The target was an antibiotic biosynthesis monooxygenase from a Gammaproteobacteria bacterium, possibly just one domain of the protein. Its site was mostly helical, with a polar stretch rich in glutamine and a neighbouring patch where hydrophobic and charged side chains mixed. The binder was an antibody Fv, numbered here sequentially along each chain. Every structure and binding outcome below came from a prediction model, not from experiment.

Target sequence: MAVVLTGYIKVSRSERRVIQQHLAQHIQNTRQEAGCLAFEVNQSAEDDCVFTVFECFKDQAAFESHQARVKVSLWGEISRNAERVYSIETRDAATSVKAL

Starting Fv: VH: EVQLVESGGVLVKPGGSLKLSCAASGFTFSDYLMSWVRQTPEKRLEWVATIGIDGGRAYYTDDVKGRFTVSRDNARNNLFLQMSHLRSEDTGIYYCSRVWSYDTSDFWGRGTTLTVSS VL: DIQMTQSPTSLSVSVGETVTITCRISENVYSSLAWYQQKEGKSPQLLVYATDNLADGVPSRFSGSGSGTQYSLKINSLQSEDFGNYYCQHHLTIRFTFGGGTKVEIK

Folding the sequences together gives this model.
């Protein structure tokens, strides 16, 4: 069962630039994880302190491995104070990826 | 131009204390995580510590935990390393470095030499 | 911590030769691997990040490659200014580790 996360993070105005600066590496590291099927983070055009998030992992183990890696990463440090508003669900993996 | 200038390295006896400084210029210091990296006499590079942009959280290699404290003064563009209970294996050149967007050190200072000897 | 094994420890080479340095890592670092050059009496300088991206101002004779647990730095047609020490470093976690270094010296 694939794990699908949607939502956004909101950072303080003072944190916005460091988040943008390290976002590309975070995306690259995540997309290279074996169980990552999709990973998208985009700065909102309406509010530059908001970053929309879409994540899809092949199963719960892949999602948990991702969370463990993030916890010890520089991204984990710079984003530790971000407000996270997420919706997480499980789906049949093949249909979730194809729907993109 | 980006500059990082370390200072404070001297000869110290085992068990002693010392504070290293790094003066930063040429960039917005508060936008970057900063690190201390040391180079041993055998030319090995060893990560020592990293500090977050607001100075609120710091990370240390295991053998310096409890002995070293990294701090920063964003108003004055300074990075610091307070060291205590120094050991001979702490001998080396201490570099401050700027952590870049790919989580790598894209600028290094010239280093300051610490010698811990009887 | 992630362990990094760099080989060879040293090389004696002539200008114009091609050099390959290898970094083996105790676990997958997902291409988060950098290379640094340190010339005698100088501080390290970033050469390559994320496996194969050259840092600004680095000559095209340098290239990085690899995946998973094994990565390489290649210097094509080595120049006299390329002698020095080379270090790999993973940048996957906040607890960076470095390879032991490779000394590239004149034959």
């Amino acid at each position: 069962m694939a794990v699908v996360l949607t939502g956004y993070i909101k950072v303080s105005r003072s944190e916005r630039r460091v988040i943008q600066q390290h976002l590309a590496q975070h995306i690259q590291n995540t997309r290279q994880e074996a169980g990552c099927l999709a990973f998208e983070v985009n700065q909102s055009a309406e509010d530059d302190c908001v970053f929309t998030v879409f994540e899809c992992f092949k199963d719960q183990a892949a999602f948990e491995s991702h969370q463990a890696r993030v916890k010890v990463s520089l991204w984990g440090e710079i984003s530790r104070n971000a407000e996270r508003v997420y919706s997480i669900e499980t789906r049949d993996a093949a249909t979730s990826v194809k729907a993109l | 131009e980006v500059q990082l200038v370390e200072s404070g390295g001297v000869l110290v006896k085992p068990g002693g204390s010392l504070k290293l400084s790094c003066a930063a210029s040429g960039f917005t210091f508060s936008d970057y995580l900063m690190s201390w990296v040391r180079q041993t006499p055998e030319k090995r590079l060893e990560w020592v510590a990293t500090i977050g942009i607001d100075g609120g959280r710091a990370y240390y290699t295991d053998d310096v935990k409890g002995r070293f404290t990294v701090s920063r003064d964003n108003a004055r563009n300074n990075l610091f390393l307070q060291m205590s209970h120094l050991r001979s294996e702490d001998t080396g050149i201490y570099y401050c470095s700027r952590v870049w967007s790919y989580d790598t050190s894209d600028f290094w200072g010239r280093g300051t030499t610490l010698t811990v000897s009887s | 911590d992630i362990q990094m094994t760099q080989s060879p420890t040293s090389l004696s080479v002539s200008v114009g030769e091609t050099v390959t340095i290898t970094c083996r890592i105790s676990e997958n670092v997902y291409s988060s691997l950098a290379w640094y050059q340190q010339k005698e009496g100088k501080s390290p300088q970033l050469l390559v990040y994320a496996t194969d991206n050259l840092a600004d101002g680095v000559p095209s004779r340098f290239s990085g490659s690899g995946s998973g647990t094994q990565y390489s730095l290649k210097i094509n047609s080595l120049q006299s200014e390329d002698f020095g020490n080379y270090y790999c470093q993973h940048h996957l976690t906040i607890r960076f580790t470095f390879g032991g270094g490779t000394k590239v010296e004149i034959k």

In the starting model, the heavy chain lay along the target's R17 to Q25 and also reached L74, E77, I78 and R80. The light chain met target Q25, N29, Q32, E33, V72 and L74. Each mutant was built on the best design so far and compared with it.

Heavy-chain R57P, in CDR-H2, was predicted to weaken binding. The arginine had packed against target R80 despite their shared positive charge. Proline removed that repulsion, but it also gave up the long side chain and restricted the backbone. The mutant could not be placed reliably on the target, so the cause stayed uncertain.

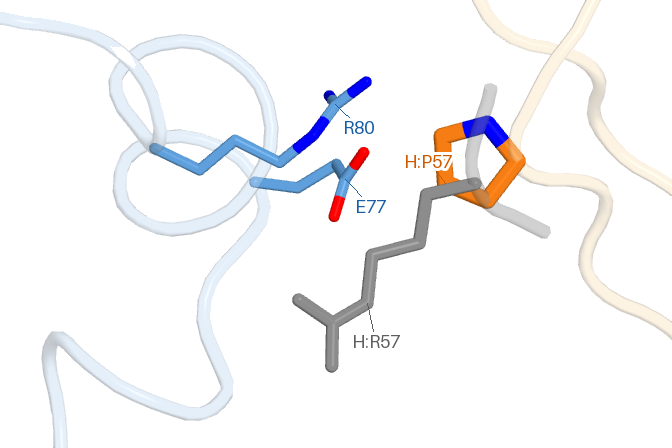
Heavy-chain R57P near target E77 and R80, with the old side chain gray, the new one orange and target residues blue. In every panel, a dashed line is a polar contact in that particular model; the description keeps to bonds found in a majority of the models.

Heavy-chain S101V, in CDR-H3, gave a large predicted loss. The serine had rested against target Q21, and the valine version had no dependable pose. A branched, nonpolar side chain may have been a poor match for that polar surface.

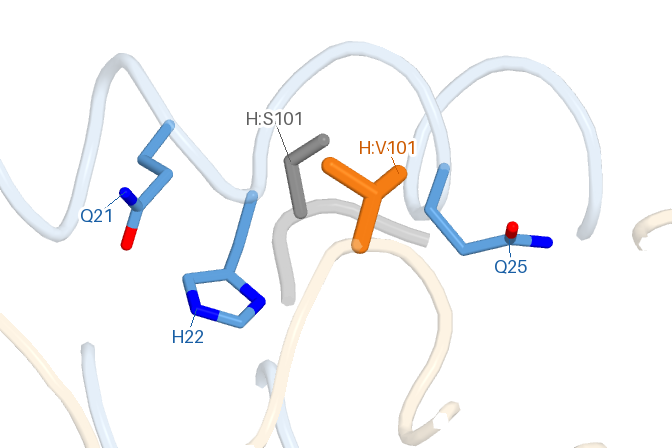
Heavy-chain S101V laid onto the earlier design's pose, with target Q21, H22 and Q25.

Light-chain I94L, in CDR-L3, ranked lower. The isoleucine had packed against target L74 while its backbone hydrogen-bonded to that of target V72. Leucine is similarly hydrophobic, which suggested that shape mattered, although the mutant's placement was too uncertain to confirm this.

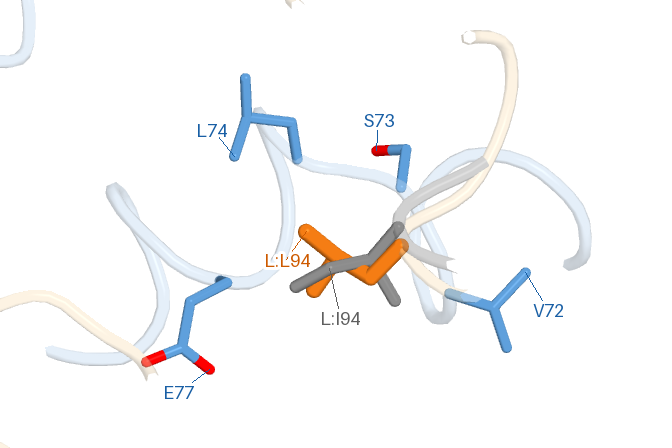
Light-chain I94L beside target V72, S73, L74 and E77.

Heavy-chain Y32F, in CDR-H1, left predicted binding about the same. The hydrogen bond to target Q21 disappeared while the ring still lay against that residue, so the hydroxyl apparently contributed little. Tyrosine stayed in the design.

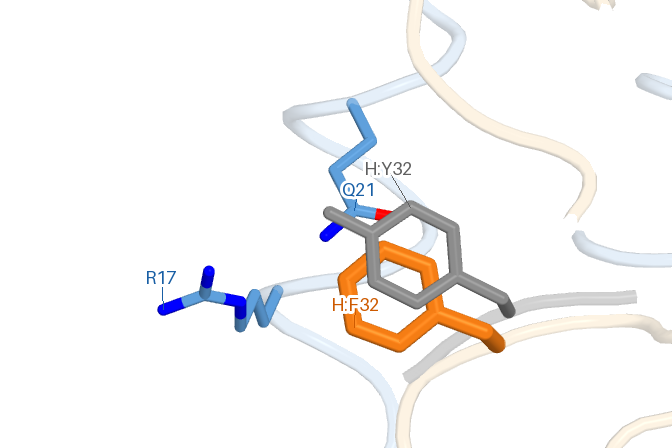
Heavy-chain Y32F with target R17 and Q21.

With heavy-chain D31Y, also in CDR-H1, the Fv was expected to be a much weaker binder. The aspartate had packed against target R17 and formed a salt bridge with it. No clear binding mode emerged for tyrosine, which was bulkier and had no charge to pair with the arginine.

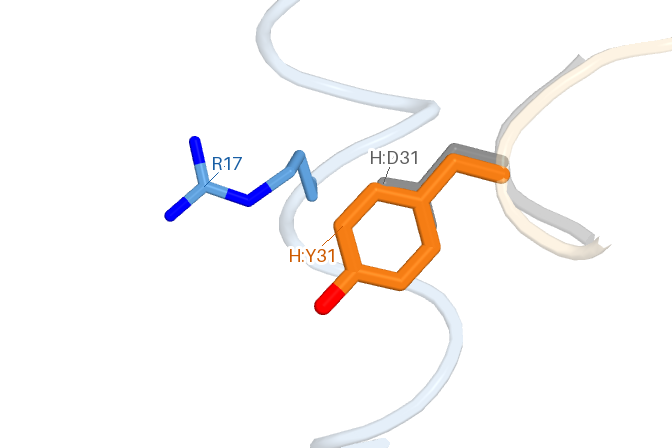
Heavy-chain D31Y next to target R17.

Heavy-chain Y102F, in CDR-H3, was a predicted loss. The tyrosine had lain against target A24 and Q25 with no hydrogen bond evident, and the mutant's pose was unresolved. The contacts therefore did not explain why removing the hydroxyl mattered.

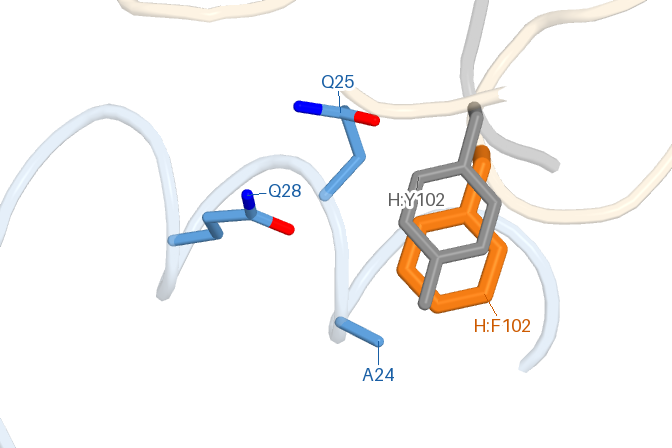
Heavy-chain Y102F with target A24, Q25 and Q28.

Heavy-chain W100Q ranked lower than the best design so far. This CDR-H3 tryptophan had only grazed target H22, and the glutamine version did not settle into a credible complex. Perhaps the large ring had supported the loop's own shape.

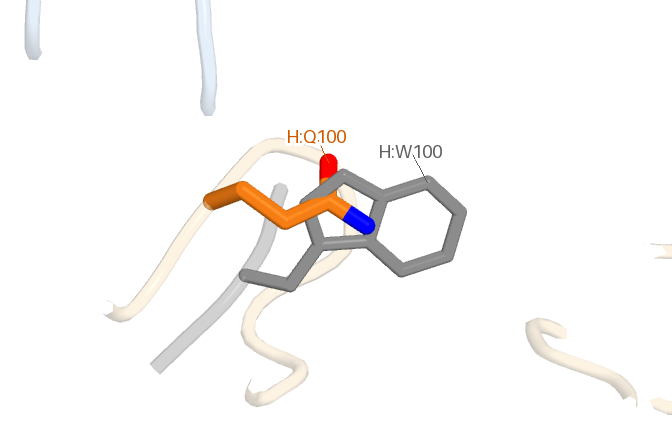
Heavy-chain W100Q, with no target residue close enough to be drawn.

Light-chain Y30P, in CDR-L1, was predicted to weaken binding. The tyrosine had covered target Q32 and E33. Proline offered far less surface and might have bent the loop, though the model could not say where this mutant sat.

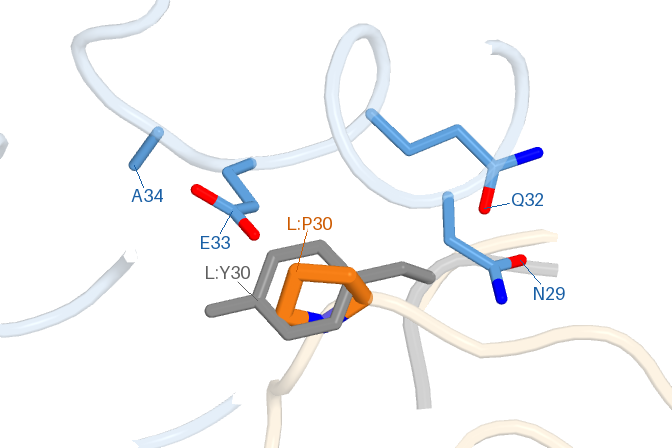
Light-chain Y30P near target N29, Q32, E33 and A34.

Heavy-chain D31K produced a predicted loss. It replaced the acidic partner of target R17 with a positive charge and yielded no trustworthy pose. Both mutations at this position were consistent with a preference for an acid, but charge alone did not explain why tyrosine had fared worse than lysine.

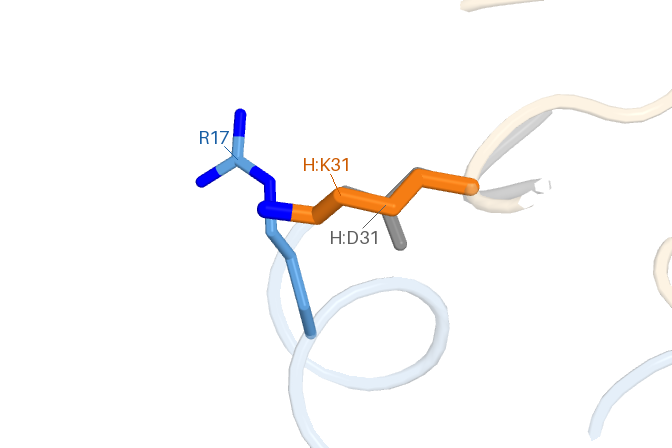
Heavy-chain D31K laid onto the earlier design's pose, with target R17.

Light-chain H91N, in CDR-L3, was predicted to strengthen binding greatly. Histidine and asparagine both merely brushed target Q25, and heavy-chain Y32 lost its packing on target Q21, so the contacts did not account for the gain. The smaller amide may have let the loop sit more comfortably. This mutant became the best design so far.

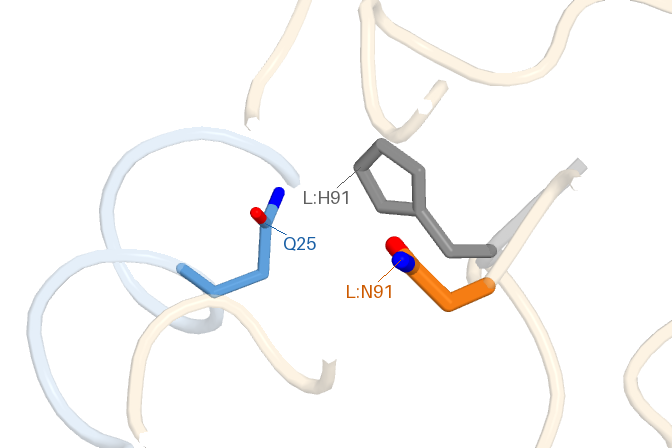
Light-chain H91N beside target Q25.

Heavy-chain I53T, in CDR-H2, ranked lower. In the best design so far, isoleucine packed against target E15 and V18, whereas threonine hardly reached V18. The smaller, more polar side chain probably left that hydrophobic spot poorly covered.

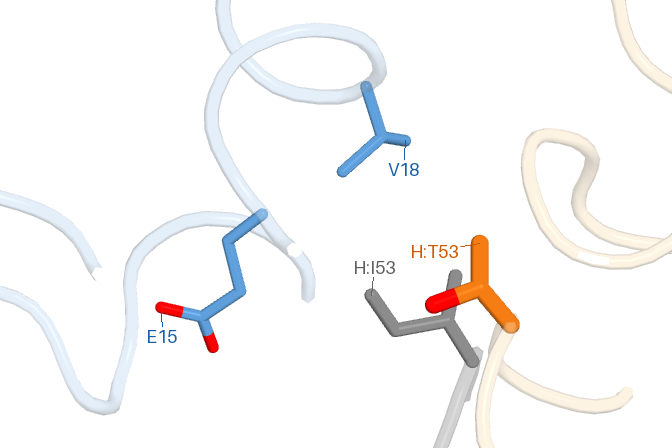
Heavy-chain I53T with target E15 and V18.

Heavy-chain T104E, in CDR-H3, brought a predicted gain. The threonine had made no steady target contact, while glutamate came lightly into touch with target R17 and Q21, where its charge plausibly suited the arginine. Elsewhere, heavy-chain Y32 regained its packing on target Q21, heavy-chain D31 made a backbone hydrogen bond to the same residue, and heavy-chain Y102 reached target Q28.

In exchange, heavy-chain L33 left target L74, heavy-chain D54 lost its salt bridge to target R80, and heavy-chain D103 lost its hydrogen bond to target H22. The benefit may thus have come from a broader resettling. T104E was carried forward alongside light-chain H91N.

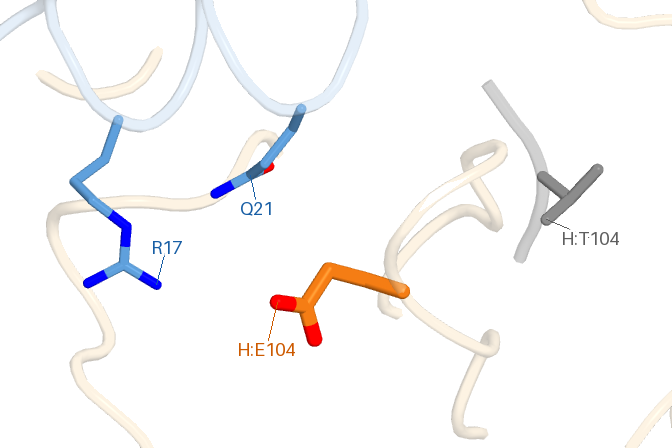
Heavy-chain T104E with target R17 and Q21, the old binder laid onto the new pose.

Heavy-chain R57K was expected to make a far weaker binder. By this stage the arginine packed against target E77 and R80 and formed a salt bridge with E77. Lysine lost E77 but stayed against the positive R80. Light-chain Y30 also lost a backbone hydrogen bond to target N29, while light-chain I94 gained packing on target L74 and E77. Since proline had also failed here, arginine's reach and broad guanidinium group seemed to matter more than charge alone.

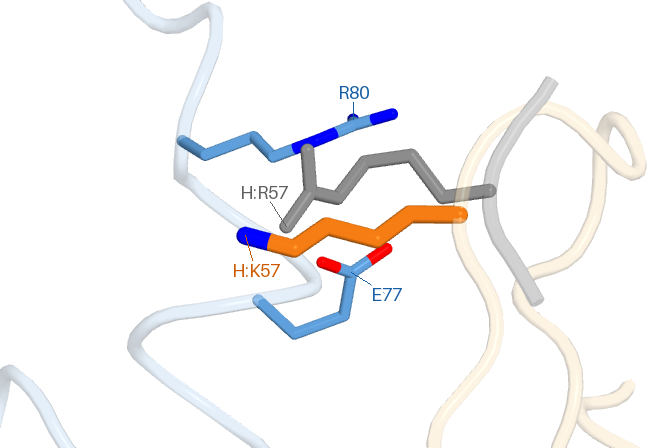
Heavy-chain R57K near target E77 and R80.

Heavy-chain Y102H ranked about level with the best design so far. The tyrosine now packed against target A24, Q25 and Q28 and hydrogen-bonded to Q28, while histidine kept only A24. Hydrogen bonds from light-chain Y30, S31 and N91 were lost too. Possibly in compensation, heavy-chain W100 picked up target Q25, and light-chain S31 engaged target Q28 and N29. Together with Y102F, tested in an earlier background, this hinted that a ring with a polar group suited the position. Tyrosine was retained.

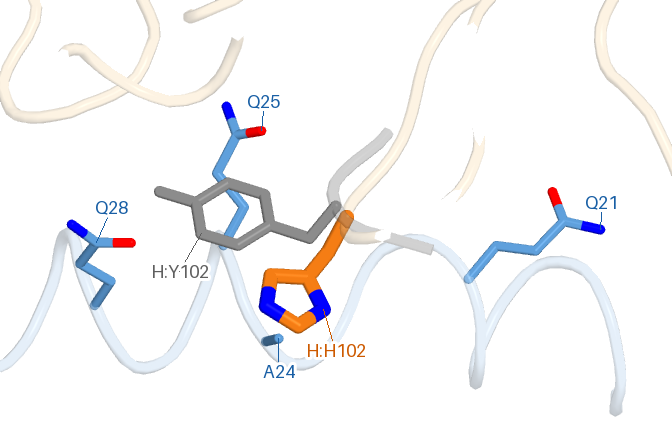
Heavy-chain Y102H with target Q21, A24, Q25 and Q28.

Light-chain A50I, in CDR-L2, caused a large predicted loss. Alanine had just skimmed target Q28, and the isoleucine version could not be positioned with confidence. A lightly touching residue need not have spare room around it, and crowding was a plausible cause.

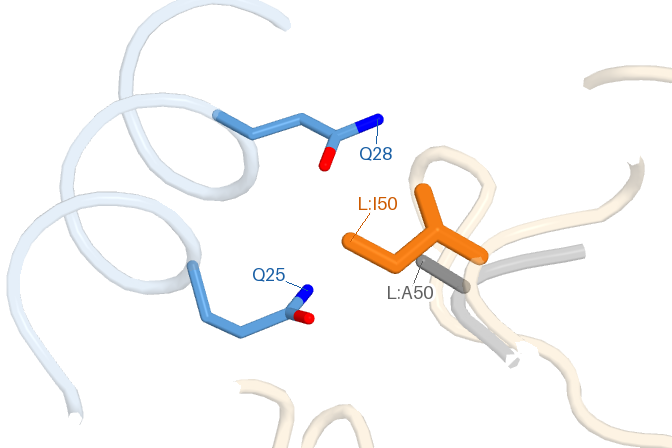
Light-chain A50I near target Q25 and Q28.

Light-chain L92Y, in CDR-L3, ranked higher. Leucine had contributed a backbone-to-backbone hydrogen bond with target L74. Tyrosine kept it and added packing on target N29, R69 and S73, probably because a broad ring with a polar tip suited those polar neighbours. Light-chain Y30 gained a backbone hydrogen bond to target Q32, and light-chain I94 gained packing on target L74 and E77. Packing was lost between heavy-chain S101 and target Q21, light-chain Y30 and target E33, and light-chain N91 and target L74. The mutation was kept.

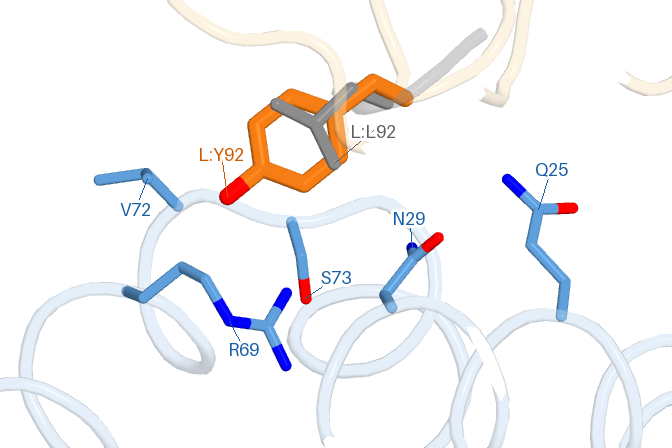
Light-chain L92Y with target Q25, N29, R69, V72 and S73.

The best design overall combined light-chain H91N, heavy-chain T104E and light-chain L92Y. It was expected to be a much stronger binder than the starting Fv, and its interface was confidently modelled.

Final Fv: VH: EVQLVESGGVLVKPGGSLKLSCAASGFTFSDYLMSWVRQTPEKRLEWVATIGIDGGRAYYTDDVKGRFTVSRDNARNNLFLQMSHLRSEDTGIYYCSRVWSYDESDFWGRGTTLTVSS VL: DIQMTQSPTSLSVSVGETVTITCRISENVYSSLAWYQQKEGKSPQLLVYATDNLADGVPSRFSGSGSGTQYSLKINSLQSEDFGNYYCQHNYTIRFTFGGGTKVEIK

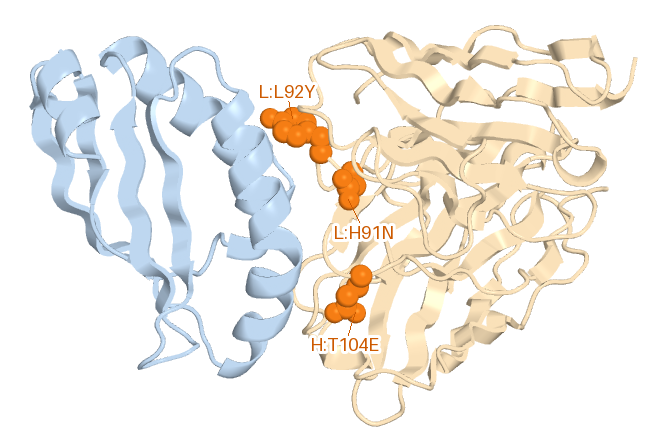
The final complex, with the target pale blue, the binder pale orange and side chains that differ from the start as orange spheres.

For this target, the predictions favored acids near its R17. In the final model heavy-chain E104 made the salt bridge, while heavy-chain D31 packed alongside. Target E77 suited heavy-chain R57 for charge pairing and heavy-chain Y59 for hydrogen bonding. Hydrophobic side chains covered the greasy spots, with heavy-chain I53 on target V18, heavy-chain L33 on target I78, and light-chain I94 and F96 on target L74. Only the two isoleucines among those were tested.

Along the target's polar stretch from Q21 to Q32, the models favored aromatic rings at heavy-chain 32 and 102 and light-chain 30 and 92, with a polar group apparently useful at heavy-chain 102. Small polar residues, light-chain S31, S32 and N91, supplied hydrogen bonds. The predictions argued against branched hydrophobic residues at heavy-chain 101 and light-chain 50, proline at heavy-chain 57 or light-chain 30, and giving up heavy-chain D31 or W100. Even conservative swaps, such as heavy-chain R57K and light-chain I94L, carried a predicted cost.